Client: The target is the Immunity MXAN-0049 protein domain-containing protein from Pseudomonadota. Its sequence, possibly one domain of the whole, is: MYKILDCKFAETNSGEALFEVHNHFRVGNIRLWEAGRKHKTVVPEPIHIEFEPLRGYQGLPMEYLDLGIPIMSERLSAALLASGVDNIDFYDAILTNSSTGETYQYKAFNIIGKIAMADLAASDYIGYDQKLVANVGFKNLVVDEAKAKNLLMFRLAENINAVMIHEKVRKYLLNAGIDTLTFIEPENWVQI
The starting binder, a 63-residue minibinder, is: LEYDYLITSVDKEGNVITVTVETRGGIYVFTYKKDDDDDVEDTIAVVIYRIRRRFDRFFRRLR

Co-folded model of the target and the binder:
């Protein structure tokens, strides 16, 4: 019983972005934030990330952004820990609104765990190279949940764009009042 | 092309990973140098992830 975690994006009704995060994937000597493995060196904290409001946007930054250096709000990090997720390394981050100078305390995160749980025989997929299992594009994802071995949150090894989250955690987050997230059914997930 | 973009090849030569992306408007080629102490499969996965995020954002902005 796993969903794919995403966040509601701050945009106009026509889909135009309301802010831009000036984020790159390198902090010190660390380049791989999304590989599901512990960082080999000490992360210099706090990590400073700038965002730019667009089109007069005055709202808060996105609660969860898995783009560049992955970041989330402090309240989401706390709710994940309280739900029983124990495989995320968190690092202090400060988001700065480049227009106003306002700052927000966030967490950069590294999800430790990459699980190959796709049932490729039952999924609708495109493989770009038969030797590169990690390069699988999905039109429809079917998973073998037994392969997760009770891990609550992890990246899908066949396509790390998917952050898999157990239904137990999803229910906890919703009951904690976090309503800013999107939970995608694997069968509805499209990532080529 | 059925999709807005498609990754059509991923090649590794030495520490250089080259990814080719086809769009209706042209072909894009990206290179990434792998650090010596990084795992090759992890690096390829992350490079593909970042390319997908980049192109997904690009085509969303055109809507």
């Amino acid at each position: 019983m796993y969903k794919i975690l995403d966040c509601k994006f701050a945009e106009t009704n026509s889909g135009e972005a309301l802010f831009e995060v000036h984020n790159h994937f390198r902090v010190g000597n660390i380049r791989l934030w999304e590989a599901g493995r512990k960082h080999k060196t000490v992360v210099p904290e706090p990590i400073h990330i700038e965002f730019e409001p667009l089109r007069g946007y005055q709202g808060l930054p996105m609660e969860y952004l898995d783009l560049g250096i992955p970041i989330m709000s402090e309240r989401l990090s706390a709710a994940l820990l309280a739900s029983g997720v124990d495989n995320i390394d968190f690092y202090d981050a400060i988001l700065t609104n480049s227009s106003t100078g306002e700052t927000y305390q966030y967490k950069a995160f590294n999800i430790i765990g990459k699980i190959a749980m796709a049932d490729l025989a039952a999924s609708d997929y495109i493989g770009y190279d038969q030797k590169l299992v990690a390069n699988v594009g999905f039109k429809n994802l079917v998973v073998d949940e037994a392969k997760a071995k009770n891990l609550l949150m992890f990246r899908l090894a066949e396509n790390i764009n998917a952050v898999m989250i157990h239904e137990k955690v999803r229910k906890y987050l919703l009951n904690a009042g976090i309503d800013t997230l999107t939970f995608i059914e694997p069968e509805n997930w499209v990532q080529i | 092309l059925e999709y807005d973009y498609l990754i059509t090849s991923v090649d590794k030569e030495g520490n250089v990973i080259t990814v080719t992306v086809e769009t209706r408007g042209g072909i894009y080629v990206f290179t990434y140098k792998k650090d010596d102490d990084d795992d090759v499969e992890d690096t390829i996965a992350v490079v593909i992830y970042r390319i997908r995020r980049r192109f997904d954002r690009f085509f969303r902005r055109l809507r």
Nobody has measured binding here; the structures and the effects alike are what a structure prediction model computes.

Client: The first step combines Y3M, Y49F and R63Q in the binder. Y3, in a loop, hydrogen-bonds to target K139 and packs against K139 and I192. Y49, on the helix, lies against target E34, D66, I160 and N161 and hydrogen-bonds to D66. R63, in the end loop, only grazes target S14. Tell me what the set does to affinity for the target.

Consultant: Leaves it about unchanged, by prediction, so the starting design stays the template. M3 still packs on I192 and adds I126, but loses the bond to K139. F49 keeps all of the tyrosine's packing and loses its hydrogen bonds to D66. Q63 sits much as R63 did. The likely reading is that the ring at 49 matters more than its hydroxyl.

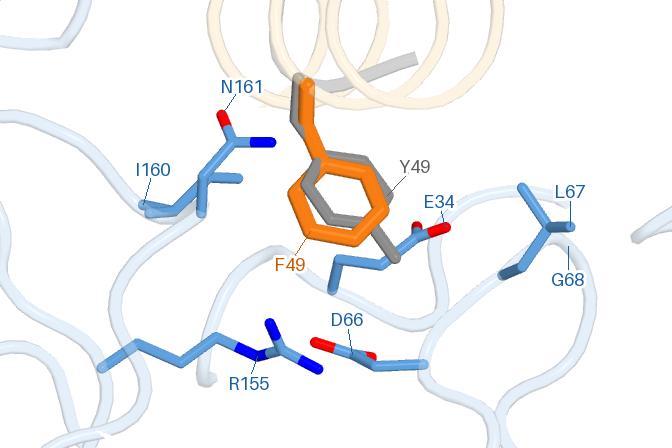
Close-up of binder Y49F, old side chain gray and new one orange, with target residues including E34, D66, I160 and N161 in blue. Only one of the repeated predictions is pictured each time, with dashes for its possible hydrogen bonds; some don't hold up in repeat predictions, and the text doesn't count them.

Client: Next come Y3R, V46S and Y49H, on the same template. Y3 and Y49 have the contacts just described. V46, on the helix, packs on target L32, E34 and A35. I wonder if you could help me understand the effect of these three on how well the binder recognises the target.

Consultant: Recognition is predicted to suffer badly, and the template stands. R3 keeps I192 but loses K139. S46 trades its packing for a hydrogen bond to target E34. H49 still packs where the tyrosine did and bonds to N161 instead of D66. Part of the cause may be a small polar serine replacing a greasy valine beside L32 and A35, though the three changes can't be separated.

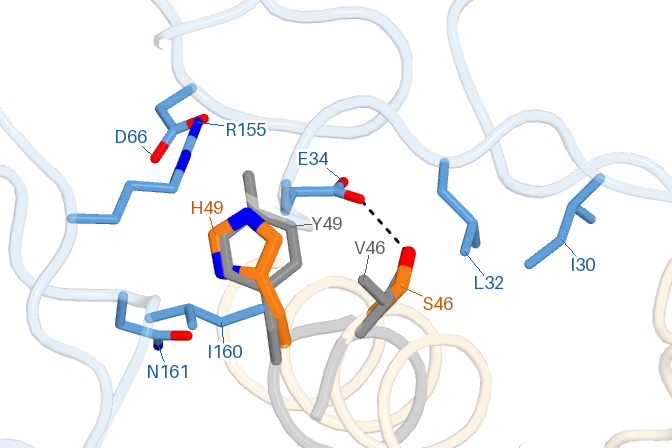
Close-up of binder Y49H and V46S, with target residues including L32, E34, D66 and N161.

Client: This step pairs Y32E with D38E. Y32, on a strand, has no steady contact with the target; D38, in the loop before the helix, packs on target L32. Would you keep the variant or drop it?

Consultant: Keep it; binding is predicted to improve, and the design with E32 and E38 becomes the template. Both glutamates now form salt bridges with target R31, and E38 packs on R31 as well as L32. There is a cost: binder R50 loses its salt bridge with target E34. Negative side chains beside a positive arginine are a plausible reason for the gain, shared between the two substitutions.

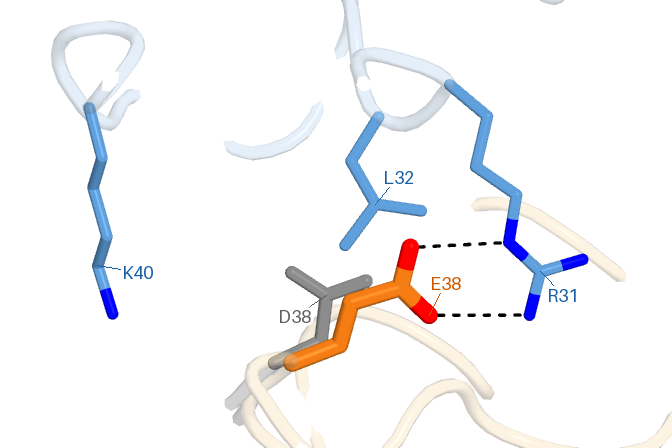
Close-up of binder D38E, with target residues R31, L32 and K40.

Client: On that new template, A45D and R57N go in together. Both sit on the helix. A45 lightly touches target A134 and I160, while R57 packs on target L67. What would you expect if they were applied to the binder and then tested against the target?

Consultant: Expect roughly unchanged binding, on the model's showing; the template stays. D45 forms a salt bridge with target K114, hydrogen-bonds to N135 and packs on I160. N57 only brushes F9 and L67, and binder V10 loses its packing on L132. A new charge pair may be offsetting lost packing, but the pair of edits doesn't prove it.

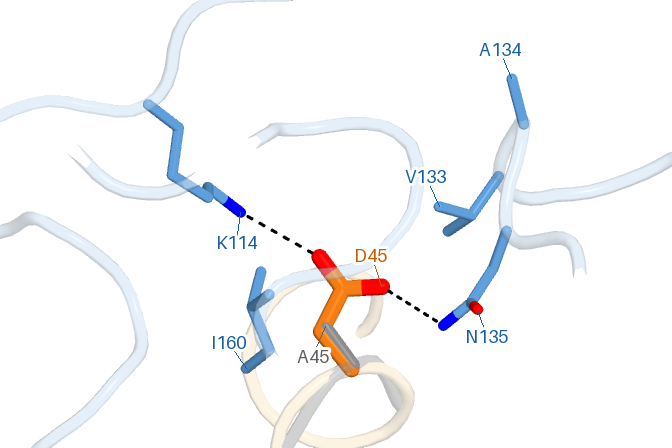
Close-up of binder A45D, with target residues including K114, N135 and I160.

Client: Now A45V with R50H, again on the helix. A45 has the same light contacts as before. R50 packs on target F25 and hydrogen-bonds to the backbone of R31, although its positive charge also lies close to that of R31. Might this variant be expected to bind the target more poorly?

Consultant: Yes, much poorer binding is predicted, and the template is kept. V45 packs on target L32 and E34, and H50 keeps F25 but loses the bond to R31's backbone. The whole binder also shifts, and D42 gives up its salt bridge with target K114. Those lost polar contacts fit the drop, but neither substitution can be blamed alone.

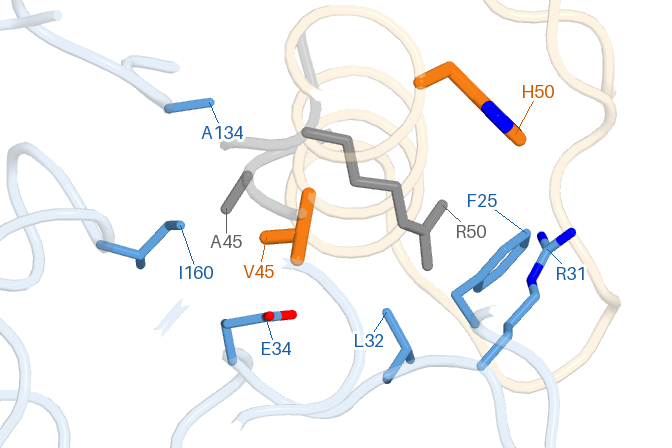
Close-up of binder A45V and R50H, with target residues including F25, R31, L32 and E34.

Client: Three changes this time: L6R, E38D and Y49R. L6, on the first strand, packs on target I192. E38 packs on target R31 and L32 and forms a salt bridge with R31. Y49 packs on E34, D66, I160 and N161 and hydrogen-bonds to D66. Up, down, or flat: binding after this step?

Consultant: Down, according to the prediction, so the template doesn't change. R6 merely skims target I126, and D38 keeps L32 but loses R31. R49 does gain salt bridges with target E34 and D66, yet it also lies near the like-charged R155, and binder R53 loses its own salt bridge with D66. One likely contributor is the charged arginine replacing a greasy leucine at I192.

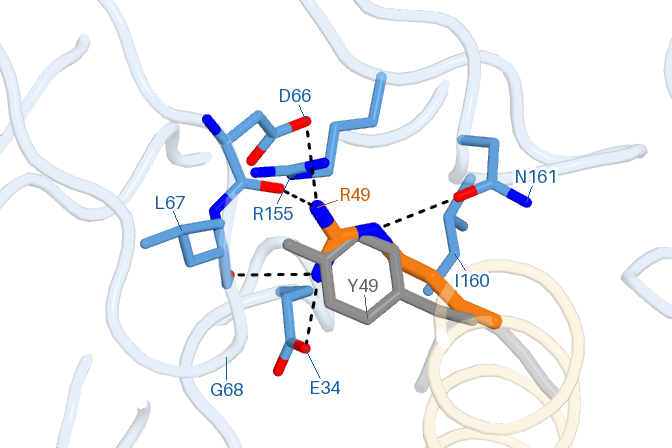
Close-up of binder Y49R, with target residues including E34, D66, R155 and N161.

Client: Then E32Y, R53Y and R57I. E32, on its strand, forms a salt bridge with target R31. On the helix, R53 forms a salt bridge with target D66, hydrogen-bonds to the backbone of D66 and N161, and packs on L67 and N161. Its neighbour R57 packs on L67. Tell me what the set does to affinity for the target.

Consultant: Lowers it, the model predicts, and the template remains. Y32 still hydrogen-bonds to R31 and packs on it. Y53 keeps only the packing on L67, and I57 barely reaches F9. The plainest likely loss is at 53, where an uncharged tyrosine can't form a salt bridge with D66, though the other two edits may contribute.

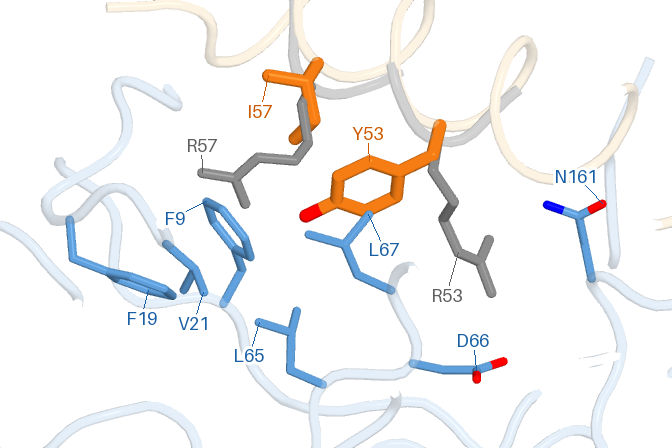
Close-up of binder R53Y and R57I, with target residues including F9, D66, L67 and N161.

Client: Next, K33E and I51V. K33, on a strand, hydrogen-bonds to target R31 through its own backbone. I51, on the helix, has no steady contact with the target. I wonder if you could help me understand the effect of this pair on how well the binder recognises the target.

Consultant: Recognition is predicted to look essentially the same, and the template holds. E33 makes the same backbone bond to R31, and V51 still touches nothing steadily. That fits a flat result: the bond at 33 doesn't come from the side chain, so even a reversed charge there appears to matter little.

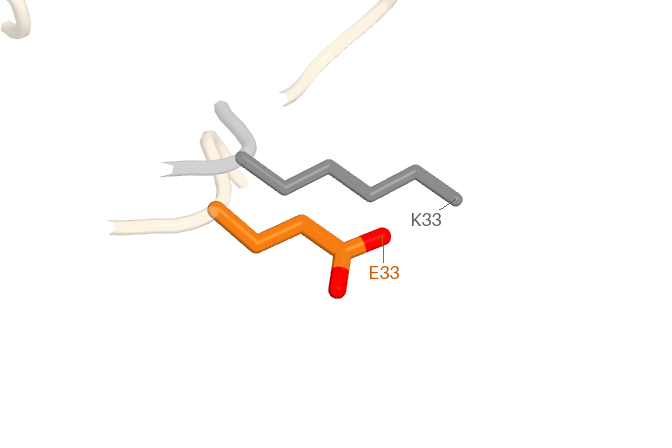
Close-up of binder K33E, with no target residue close enough to be drawn.

Client: Two greasy swaps now, Y3L and L6F. In the template, Y3 packs on target K139 and I192, and L6 packs on I192. Would you keep the variant or drop it?

Consultant: Drop it; binding is predicted to suffer, and the template carries on. L3 holds I192 but not K139, and F6 has no steady contact at all. Binder R52 picks up some packing on I192 in return. Less packing at this edge is the likely reason, with the share of each substitution unknown.

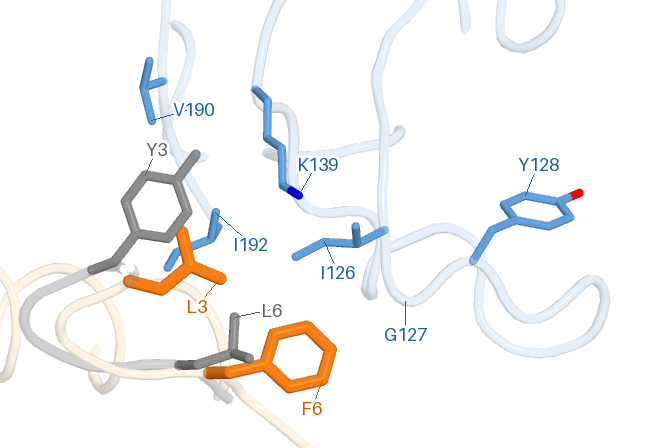
Close-up of binder Y3L and L6F, with target residues including I126, K139 and I192.

Client: E41D and R61K, both on the helix, keep the charge at each position. E41 passes near target K131 and L132, and R61 near target A17. What would you expect if they were applied to the binder and then tested against the target?

Consultant: Expect roughly unchanged binding, as computed, so the template stays put. D41 sits as E41 did. K61 gains a salt bridge with target E20, but no predicted benefit shows, and the contacts don't say why.

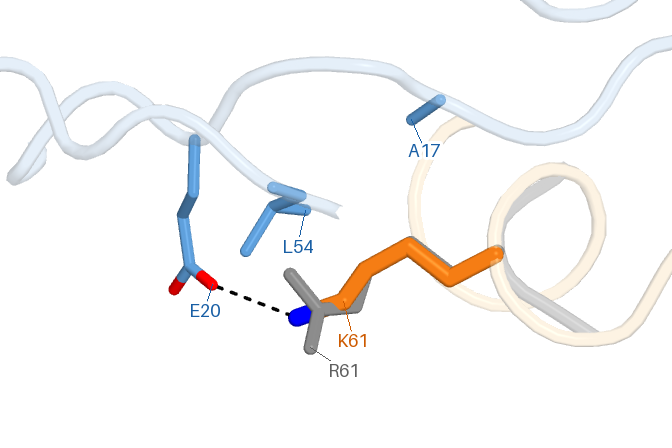
Close-up of binder R61K, with target residues A17, E20 and L54.

Client: The next step joins N15L, E41K and A45D. N15 is in a loop without steady target contact, E41 passes near target K131 and L132, and A45 near A134 and I160. Might this variant be expected to bind the target more poorly?

Consultant: Yes, far poorer binding is predicted, and the template survives. The model can't place this variant on the target with confidence, so there are no new contacts to interpret. E41K does put a positive charge near the positive K131, which may be part of the trouble, but nothing separates the three.

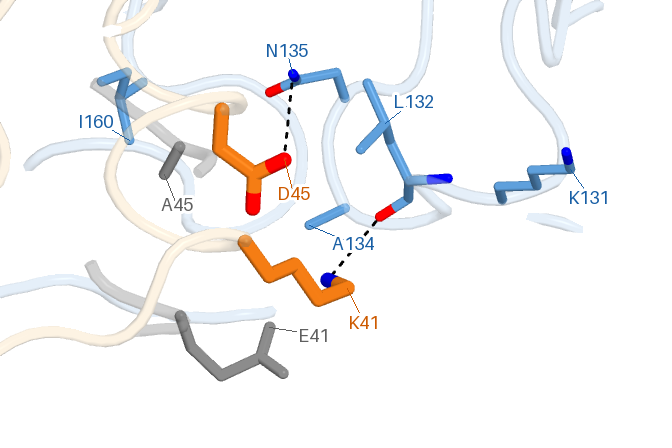
Close-up of binder A45D and E41K, with target residues including K131, L132, N135 and I160.

Client: Consider T8Y, D35Y and R52S. T8, on the first strand, has no steady target contact. D35, in a loop, forms salt bridges with target R26 and R31. R52, on the helix, hydrogen-bonds to the backbone of target V136 and I192 and to N159 and N161, and packs on N161 and Q191. Up, down, or flat: binding after this step?

Consultant: Down, and steeply, in the prediction; the template is retained. Again the model offers no trustworthy placement, so the new side chains have no contacts to report. Serine is probably too short to replace the many contacts of R52, but losing the acid at 35 could hurt too.

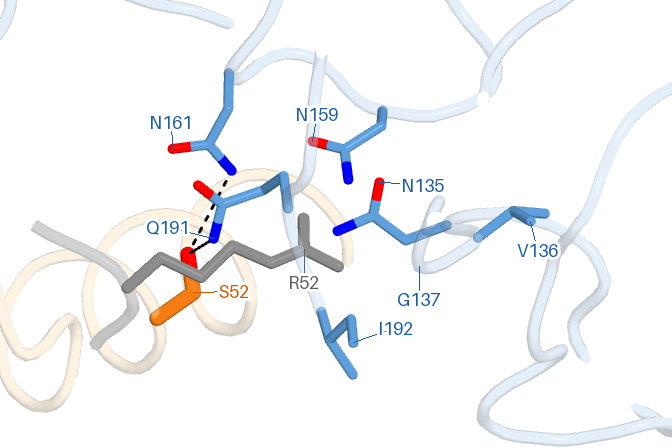
Close-up of binder R52S, with target residues including V136, N159, N161 and I192.

Client: Now L1M, T43S and A45D. L1, in the opening loop, has no steady target contact. T43, early in the helix, lightly touches target R31 and L32, and A45 has its usual faint contacts with A134 and I160. Tell me what the set does to affinity for the target.

Consultant: Raises it, the model predicts, so this design becomes the template, with M1, S43 and D45 added to E32 and E38. D45 forms a salt bridge with target K114 and packs on I160, while M1 and S43 behave like the residues they replace. Binder V10 loses its packing on L132, and K33 its backbone bond to R31. The acid facing K114 is the likeliest source of the gain, but not a proven one: the same substitution came out flat beside R57N and much worse beside N15L and E41K.

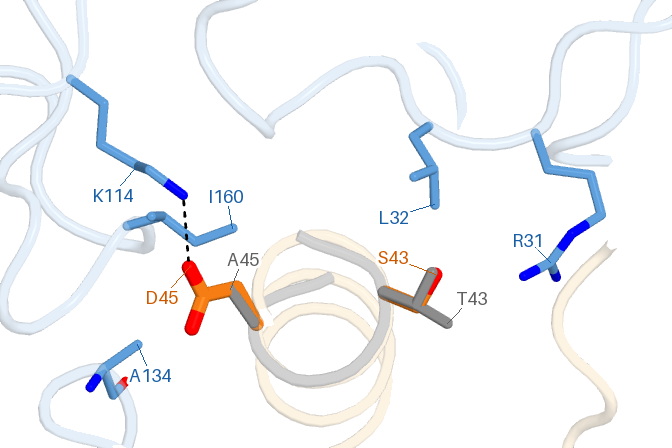
Close-up of binder A45D and T43S, with target residues including R31, L32, K114 and I160.

Client: On this newer template, K33G and E38M. K33 now only grazes target R31, while E38 packs on R31 and L32 and forms a salt bridge with R31. I wonder if you could help me understand the effect of the pair on how well the binder recognises the target.

Consultant: Recognition is predicted to suffer severely, and the template is unchanged. G33 has no steady contact, and M38 keeps only L32. Elsewhere, binder E2 loses its salt bridge with target K139, and D35 its salt bridge with R26. Methionine has no charge to offer R31, which probably matters, though glycine at 33 may share the blame.

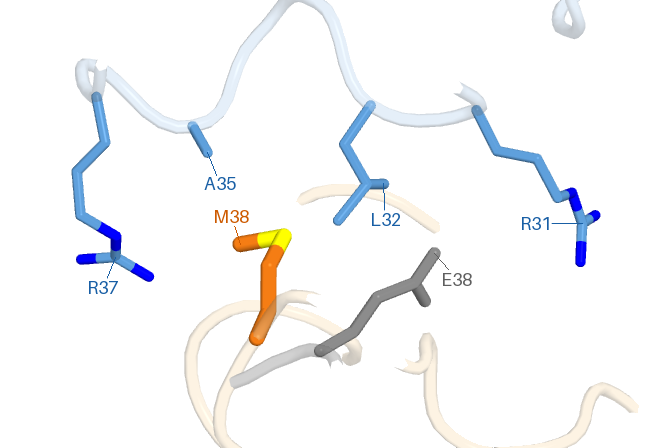
Close-up of binder E38M, with target residues R31, L32, A35 and R37.

Client: Then D42N and R53K, both on the helix. D42 packs on target A35 and R37 and forms salt bridges with R37 and K114. R53 forms a salt bridge with D66, hydrogen-bonds to the backbone of D66 and N161, and packs on L67 and N161. Would you keep the variant or drop it?

Consultant: Drop it; binding is predicted to suffer greatly, and the template stands. No reliable placement comes out, so the contacts of N42 and K53 are unknown. Asparagine carries no charge to pair with R37 and K114, a likely part of the loss; what lysine does at 53 can't be told from this pair.

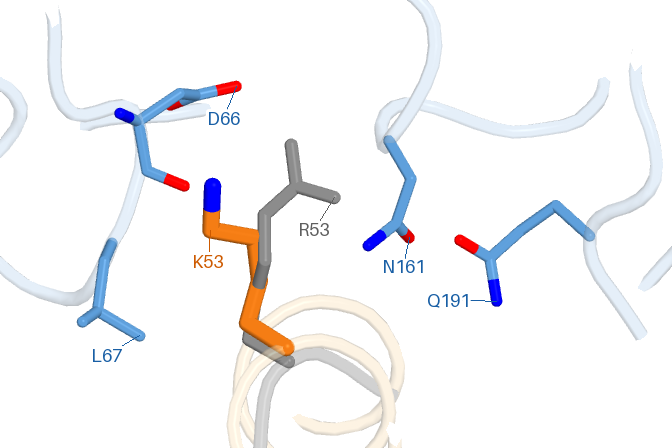
Close-up of binder R53K, the variant laid onto the earlier design's pose, with target residues D66, L67, N161 and Q191.

Client: So which design is the overall best, and how does it compare with the start?

Consultant: It is the current template, the start plus L1M, Y32E, D38E, T43S and A45D, and it is predicted to bind far better than the start.
Its sequence is: MEYDYLITSVDKEGNVITVTVETRGGIYVFTEKKDDDEDVEDSIDVVIYRIRRRFDRFFRRLR

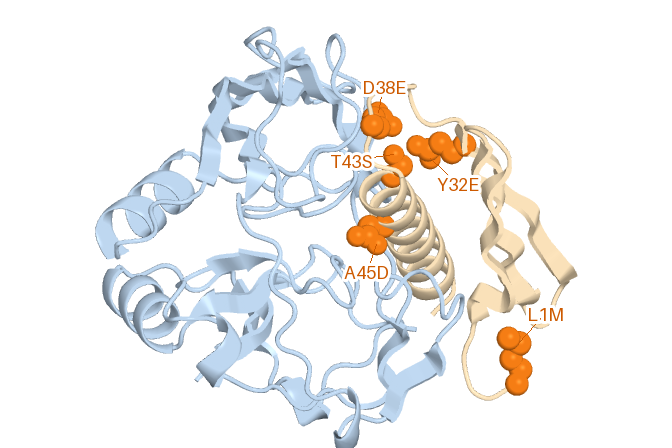
The whole final complex, target pale blue and binder pale orange, with the side chains that differ from the start as orange spheres.

Client: What, then, does this target want from a binder?

Consultant: The predictions favor acids facing its basic patch: E32 and E38 at target R31, D35 at R26, D42 at R37 and K114, and D45 at K114. Every set that removes or shortens the acid at 38 is predicted to do worse, always in company with other edits. D45 is promising but depends on its partners.

Farther along the helix the need reverses. Arginines at 50, 52 and 53 reach target backbone, and R53 also pairs with D66; each set that replaces one is predicted to lose binding. Position 49 favors a flat aromatic ring, since phenylalanine passes as well as tyrosine, while the sets with histidine or arginine fall. V46 is best left greasy beside L32, and L6 beside I192. At 3, tyrosine or methionine looks safe; leucine and arginine appear only in losing sets.

Positions 33, 51 and 61 have room for change, though glycine at 33 is a risk. Above all, avoid stripping charge from the acids that face R31, R37 and K114, placing positive charge near K131, or trading the helix arginines for shorter or uncharged side chains. Most of these edits were tried in groups, so each lesson is a lead to test singly.